Substitutions in a minibinder against a bacterial protein annotated as signal recognition particle 4.5S RNA

A methionine on one of the target's helices lay at the centre of the binding site, between a lysine on the same helix and a loop rich in glycine and aromatic residues. The target was a bacterial protein chain annotated as "RNA signal recognition particle 4.5S RNA", and the binder was a 90-residue minibinder. All structures and binding outcomes described here were computed, not measured.

Target sequence: MYLAIAILSVKPENKADYHKAAEFMADWSMKYGALEVMEAWEDTVPTGNVTDMRMAVNAPDDERIVAGWVIWPDKETLDRAKEAMGKGEGFEGYPEGDPPFDGSRLIFGEFEPLLTRGRKED

Starting binder sequence: MSEAEKARMRKILVKRGRRIVAQVRELKALVKARGEPASSVFFFDEFNFVTQLLAFKHAAKKVGLSKNPEVFGRIERRFKEAMESLLSDD

Computed backbone of the complex, before any changes:
Amino acid sequence: MYLAIAILSVKPENKADYHKAAEFMADWSMKYGALEVMEAWEDTVPTGNVTDMRMAVNAPDDERIVAGWVIWPDKETLDRAKEAMGKGEGFEGYPEGDPPFDGSRLIFGEFEPLLTRGRKED
Amino acid sequence: MSEAEKARMRKILVKRGRRIVAQVRELKALVKARGEPASSVFFFDEFNFVTQLLAFKHAAKKVGLSKNPEVFGRIERRFKEAMESLLSDD
Repeated sequence: MYLAIAILSVKPENKADYHKAAEFMADWSMKYGALEVMEAWEDTVPTGNVTDMRMAVNAPDDERIVAGWVIWPDKETLDRAKEAMGKGEGFEGYPEGDPPFDGSRLIFGEFEPLLTRGRKED
Repeated sequence: MSEAEKARMRKILVKRGRRIVAQVRELKALVKARGEPASSVFFFDEFNFVTQLLAFKHAAKKVGLSKNPEVFGRIERRFKEAMESLLSDD
């Protein structure tokens, strides 16, 4: 199991367009071997004295925090997906228009699991 | 959009398309200079390059640039080559 995690900010007026882009990328990821995708829209994001999620992405005051992750079976599967993405494979239906968020402020990382507990529902 | 505006936009888009290719090449050069493997390229760097190119192609179609193989086709080809290089250990 191998994780890709992103934090970004999105203008509320772009939420619907972000949702369309996120749905596309979730479907694309699952097609290329992802096990799980989550996209989460800010409900409560507290301000910190030293740091917080808004500071981490240099979020403008009018934007909301989005957190997302993709769980892959292993790093090799993610690496094959990266190769497919670089070739534009499966992007024929990607939403038209300007990106609904500022990608230059997105932060991203890839992680090996340290500890897991899971949803055990069948 | 007027023909004069389309001609102006075609010039802007050519510069944008060339800049996208240059940015991919710059990242490859950094990865290579640091002795890093191609697998160190972040998923989101690829996403940003690919989606920028798609936005470029969409805008180019609206203003007639996509019918110019010597300019538009070259940008597409160079982007493909740059991405292949970025994702290889060569």

In the starting model, binder helix 2 supplied most of the interface. Its F43, E46 and F47 surrounded target M85, its F44 lay against target L106 and F108, and its V50, T51 and L54 covered target F91 and Y94. In the preceding binder loop, the backbones of S39 and V41 formed hydrogen bonds with target K82. Each new design was made from, and compared with, the best binder so far, called the working design.

The substitution L54V was predicted to leave binding about the same. On helix 2, leucine had rested against target F91 and Y94, whereas the shorter valine only grazed Y94. The leucine's extra reach therefore appeared to contribute little, and the starting sequence remained the working design.

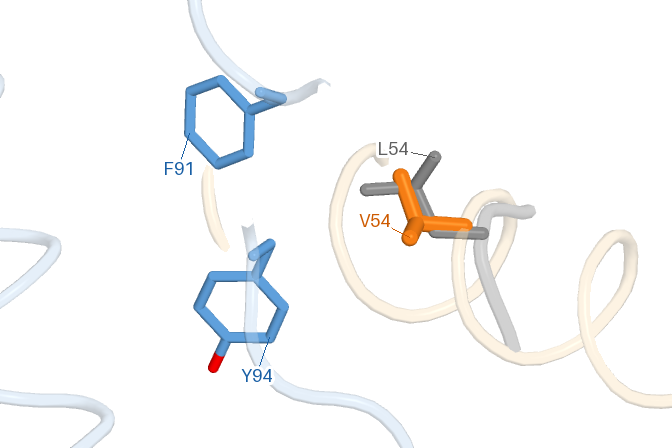
Binder substitution L54V beside target F91 and Y94, with the old side chain in gray, the new one in orange and target residues in blue. These views use one predicted model apiece and draw its polar contacts as dashes; the text follows the consensus of the predictions, so the two can differ.

For F42S, predicted binding improved relative to the working design. This loop position, just ahead of helix 2, lay against target strand residue F108 both as phenylalanine and as serine. A small polar side chain may have suited the loop better than a bulky ring, although the contacts did not explain the gain. F42S was carried forward.

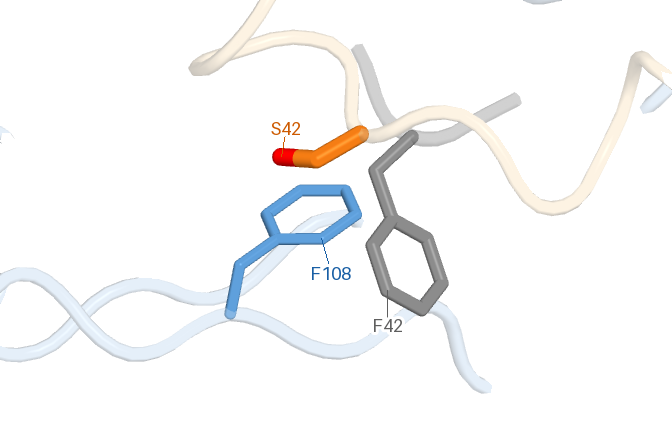
Binder substitution F42S beside target F108.

The M83F variant's computed affinity for the target decreased. Methionine on helix 3 had only brushed target G86, and phenylalanine pressed against it, but binder F44 lost its contact with target L106. The rigid ring may have shifted the binder at the expense of a more useful hydrophobic contact. Binder M83 was retained.

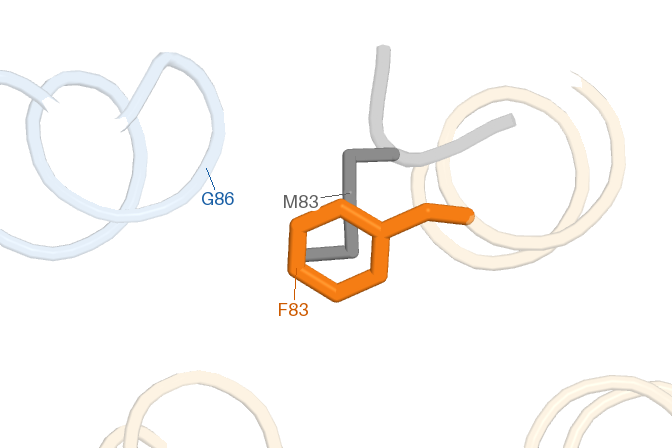
Binder substitution M83F beside target G86.

For F79L, the prediction was worse binding. Neither side chain at this helix 3 position made lasting contact with the target, so the interface offered no direct explanation. An effect on the binder's own fold was possible, and the substitution was dropped.

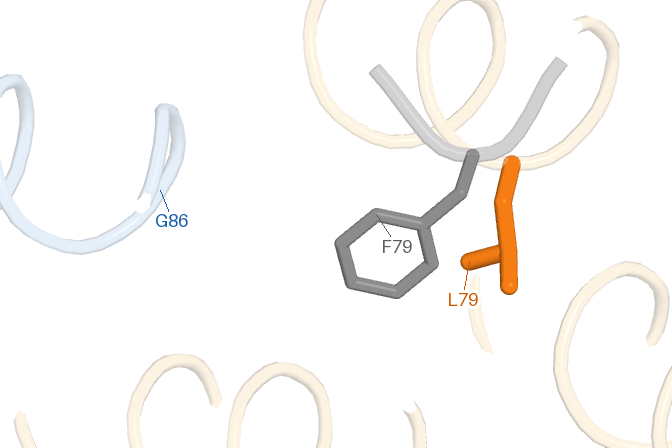
Binder substitution F79L, shown with target G86.

The modelled grip of the A55T variant neither tightened nor loosened. Alanine on helix 2 had made glancing contact with target G97 and D98, and threonine skimmed G97 alone. At this edge of the interface the added hydroxyl apparently found no partner, and the working design was unchanged.

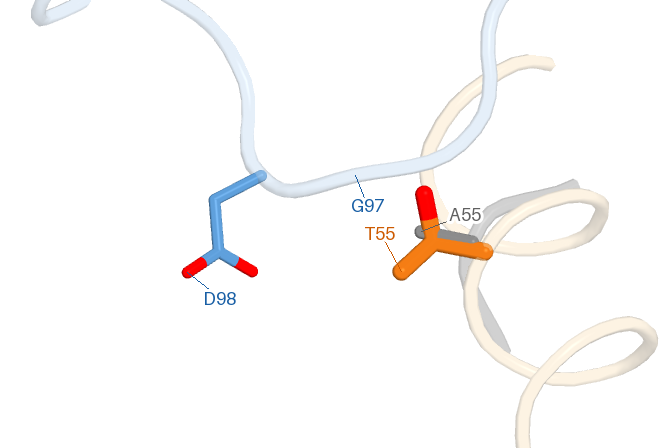
Binder substitution A55T beside target G97 and D98.

Variant F44S/F47D/L87Y was predicted to be a severely compromised binder, and it could not be placed reliably on the target. On helix 2, F44 had covered target A6, L106 and F108, while F47 had sat among target M25, M85, F91 and Y94. L87 on helix 3 had been peripheral. Removing two rings and introducing a carboxylate at a hydrophobic patch was a plausible cause, but the three effects could not be separated. None of the substitutions was kept.

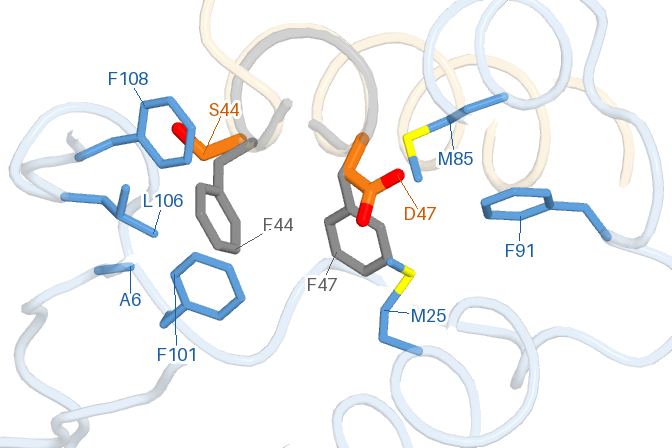
Binder substitutions F44S/F47D, laid onto the earlier design's pose, with target A6, M25, M85, F91, F101, L106 and F108.

The combination N48T/L54M/F79N left predicted binding essentially alone and was not adopted. On helix 2, threonine gave up the faint contact of N48 with target G103, and M54 kept target F91 but not Y94. Binder position 79 still made no stable contact, while binder F44 exchanged target A6 for F101 and G103. Why the loss of F79 was tolerated here, when F79L alone had not been, was unclear.

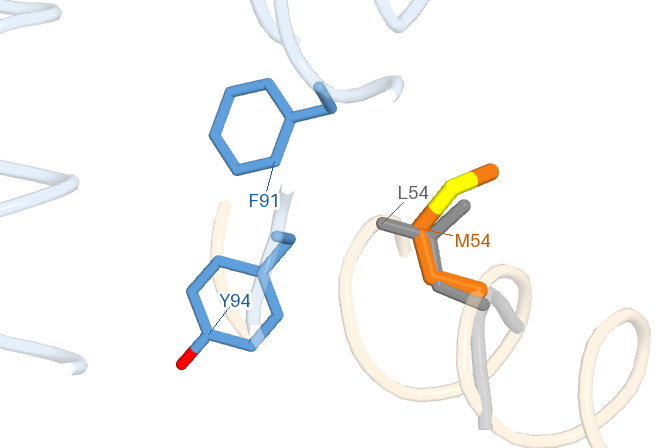
Binder substitution L54M beside target F91 and Y94.

For L54V, now made alongside S42, predicted binding was unchanged relative to the working design. Valine held target F91 but no longer reached Y94, and the backbone hydrogen bond from binder S39 to target K82 disappeared. Position 54 again seemed tolerant of a different aliphatic side chain, and leucine stayed.

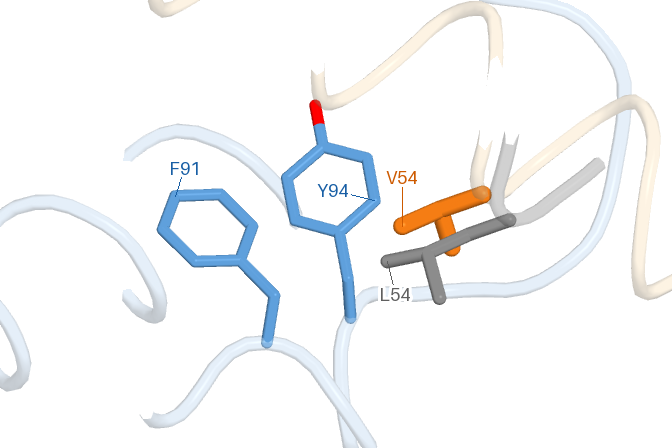
Binder substitution L54V with target F91 and Y94.

The E46S/F47Y/T51F variant's expected affinity fell sharply, and its bound position was too uncertain to interpret. All three sites lay on helix 2. E46 had contacted target K82 and M85 and hydrogen-bonded to the G86 backbone, F47 had occupied the hydrophobic patch, and T51 had met target Y94. Two enlarged side chains one turn apart may have crowded the target's aromatic loop, although no single substitution could be blamed. The design was set aside.

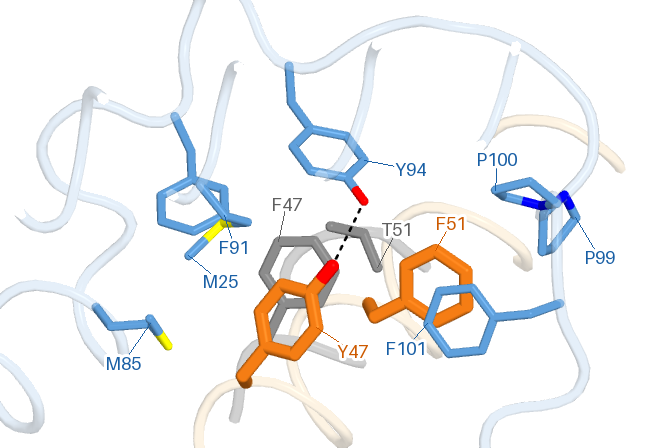
Binder substitutions F47Y/T51F with target M25, M85, F91, Y94, P99, P100 and F101.

For V50L, the prediction was no real difference. Valine on helix 2 had lain against target M85 and F91, and leucine preserved both contacts while extending to G88. There seemed to be room for a larger aliphatic group but no benefit from it, so valine was retained.

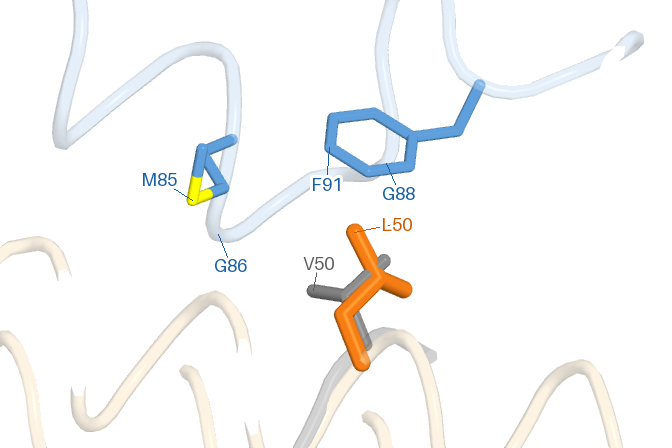
Binder substitution V50L beside target M85, G86, G88 and F91.

The modelled grip of the F43Y/V50T/H58N variant loosened. F43 had filled a pocket formed by target M25, W28, W72, L78, K82, M85 and F108. Tyrosine gained a hydrogen bond to target S29 but lost M25 and F108. Further along helix 2, T50 bonded to the target M85 backbone and still met F91, while N58 remained against target E96. The new bonds may not have repaid the cost of burying hydroxyl groups in nonpolar surroundings. The set was not kept.

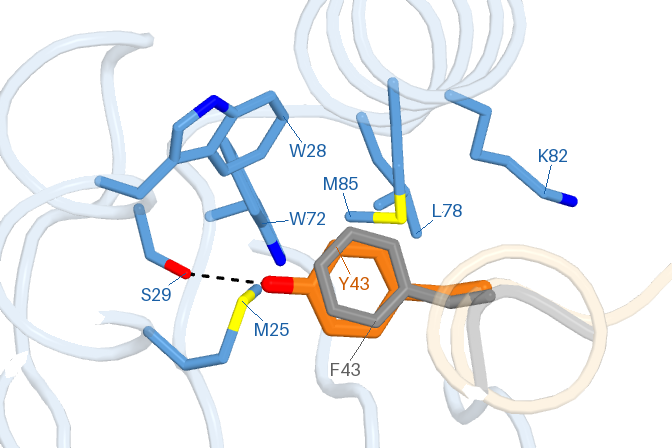
Binder substitution F43Y among target M25, W28, S29, W72, L78, K82 and M85.

Variant F44W/F47Y/H58Q was predicted to behave much like the working design, which it did not replace. Tryptophan covered the same target residues as F44, namely A6, L106 and F108. Y47 kept the neighbours of F47, added target F101 and hydrogen-bonded to Y94, while Q58 stayed on target E96 and bonded to the G97 backbone. Larger aromatics were thus accommodated in this combination, suggesting that F47Y alone did not account for the decline of E46S/F47Y/T51F.

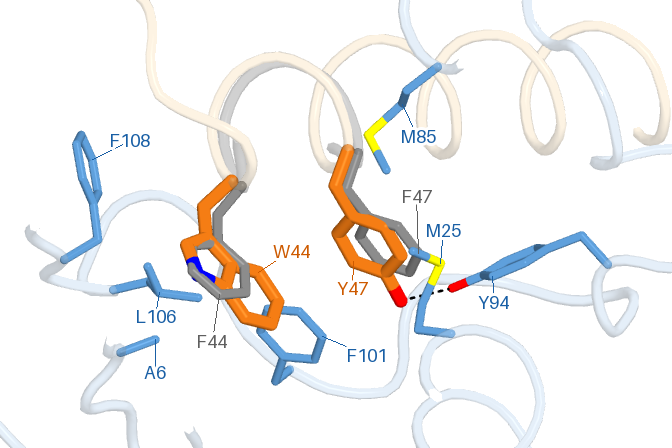
Binder substitutions F44W/F47Y with target A6, M25, M85, Y94, F101, L106 and F108.

Taken alone, T51F worsened predicted binding. Threonine had sat against target Y94, whereas phenylalanine reached target A21 instead. Elsewhere, binder F44 lost target F108, binder F47 lost target Y94, and binder E46 lost its bond to the target G86 backbone. The ring was probably too large to fit without displacing helix 2, and T51 was retained.

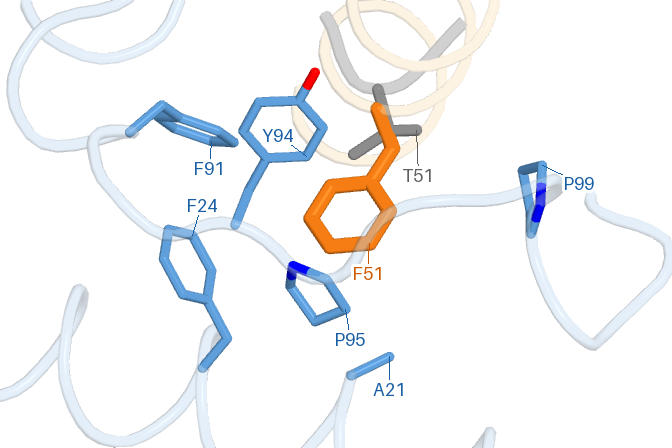
Binder substitution T51F with target A21, F24, F91, Y94, P95 and P99.

For F43L, computed binding improved relative to the working design. At the start of helix 2, leucine kept the contacts with target M25, W28, W72, L78, K82 and M85, giving up only F108. A smaller, branched hydrophobic side chain may have settled into this pocket more easily than a flat ring. F43L joined F42S in the working design.

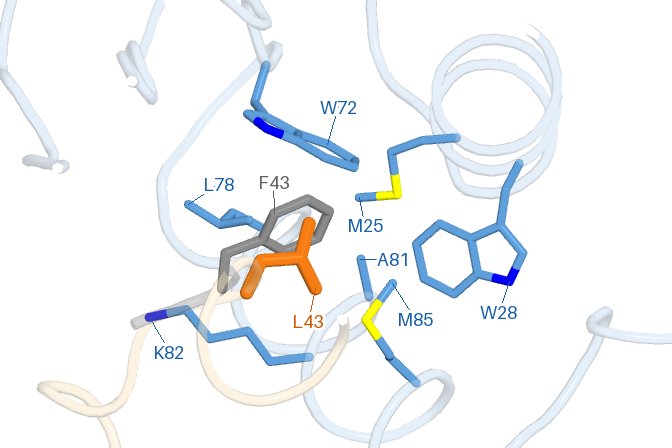
Binder substitution F43L among target M25, W28, W72, L78, A81, K82 and M85.

The N48R variant's predicted affinity was maintained. Asparagine on helix 2 had scarcely reached target G103, and the longer arginine lay against it. The new charge formed no salt bridge, which may explain why closer contact brought no gain. The substitution was not carried forward.

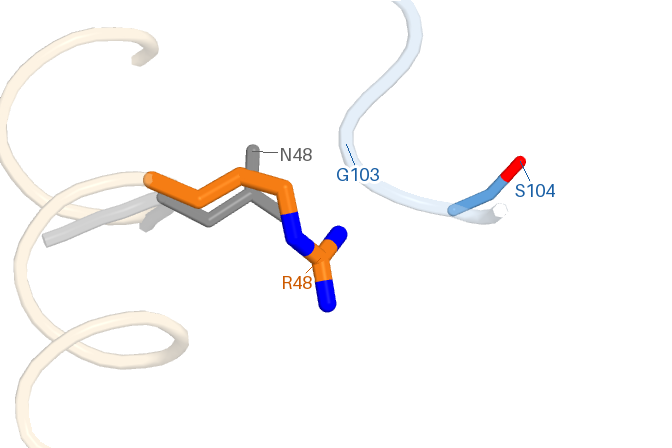
Binder substitution N48R beside target G103 and S104.

For S39H, the computed result was no appreciable difference. This loop residue kept its backbone hydrogen bond to target K82, and histidine also leaned on target K75 and hydrogen-bonded to it. Bonds to a flexible lysine compete with water and may have added little here. Serine stayed in place.

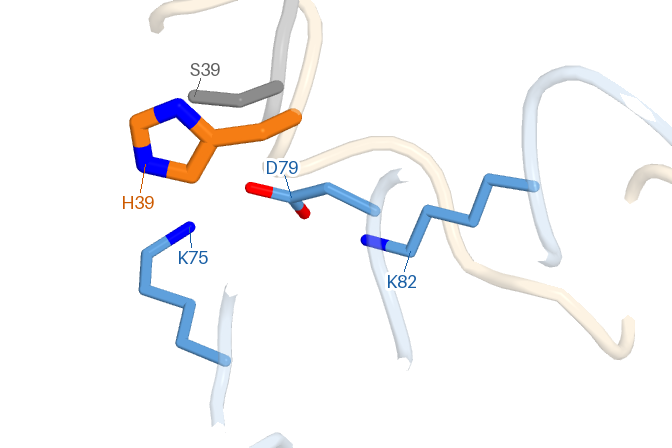
Binder substitution S39H beside target K75, D79 and K82.

The modelled grip of the E46L variant tightened. Like glutamate, leucine on helix 2 rested against target K82 and M85, but it could not form the hydrogen bond to the G86 backbone. A nonpolar side chain probably matched the methionine and the lysine's hydrocarbon stem better, while avoiding the cost of partly burying a charge. E46L was added to the working design.

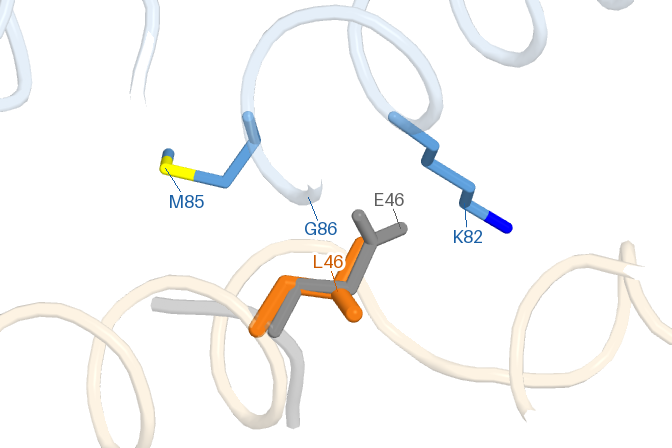
Binder substitution E46L beside target K82, M85 and G86.

Variant S39D behaved in the predictions as an equivalent of the working design. Serine, which in this background hydrogen-bonded to target K75, gave way to an aspartate that formed a salt bridge with it but also lay near target D79. Attraction and repulsion may have cancelled. The backbone bond to target K82 persisted, binder L87 lost contact with target G86, and the substitution was not adopted.

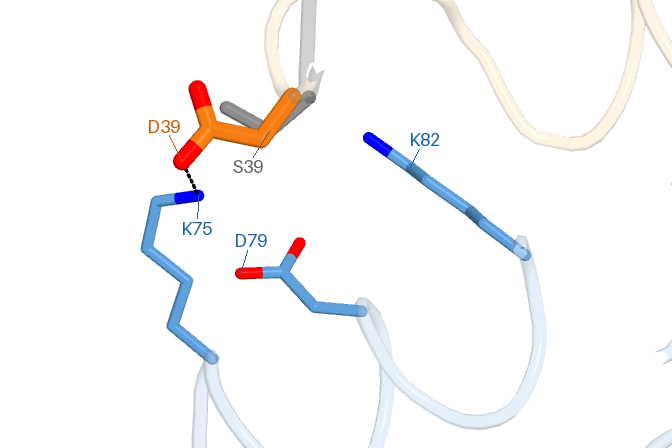
Binder substitution S39D beside target K75, D79 and K82.

The combination V41I/L46V/H58R improved predicted binding and was carried forward. In the binder loop, I41 preserved the backbone bond to target K82. On helix 2, V46 kept target M85 but not K82, and R58 replaced the histidine's hydrogen bond to target E96 with bonds to the E92 and Y94 backbones, while still lying against E96. Binder F44 gained target F101 and G103, binder V50 gained target G86, and binder L43 lost target M25, W28 and W72. Arginine's reach and multiple donors may have suited the target loop, but its contribution was not isolated.

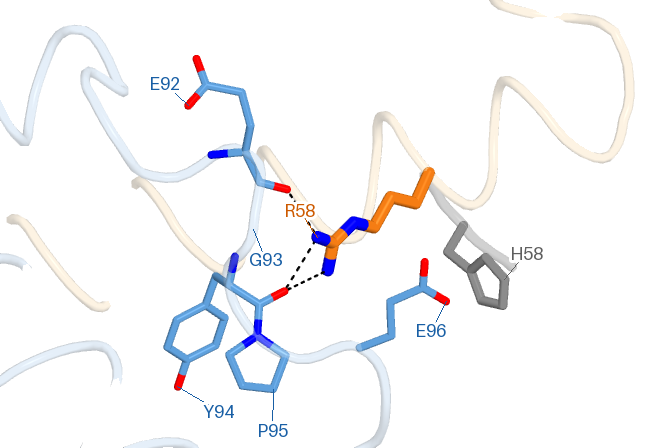
Binder substitution H58R beside target E92, G93, Y94, P95 and E96.

The best design overall carried V41I/F42S/F43L/E46V/H58R relative to the start. It was predicted to bind far better than the starting binder, and its interface was modelled with confidence.

Final binder sequence: MSEAEKARMRKILVKRGRRIVAQVRELKALVKARGEPASSISLFDVFNFVTQLLAFKRAAKKVGLSKNPEVFGRIERRFKEAMESLLSDD

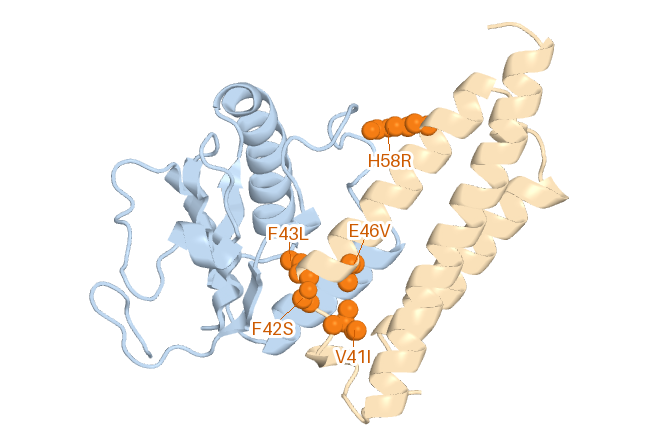
The whole final complex, with the target in pale blue, the binder in pale orange and side chains that differ from the start as orange spheres.

Overall, the predictions favored a largely hydrophobic face on binder helix 2. Leucine was preferred to phenylalanine at position 43, against target L78, K82 and M85, and an aliphatic residue to glutamate at 46. Aromatic rings suited position 44, over target L106 and F108, and position 47, among target M25, F91 and Y94. Valine or leucine at 50 and a compact threonine at 51 completed this face. Around it, the favored binder had a small serine at 42, backbone bonds from 39 and 41 to target K82, and an arginine at 58 that reached the target's loop backbone, although that arginine was tested only in combination.

The predictions argued against phenylalanine at binder positions 51 and 83, leucine at 79, and combinations that stripped the rings from 44 and 47 or added hydroxyls at 43 and 50. Extra peripheral contacts from 39 and 48 brought no predicted benefit, which suggested that this target chiefly rewarded nonpolar side chains of fitting size around M85 and its aromatic neighbours.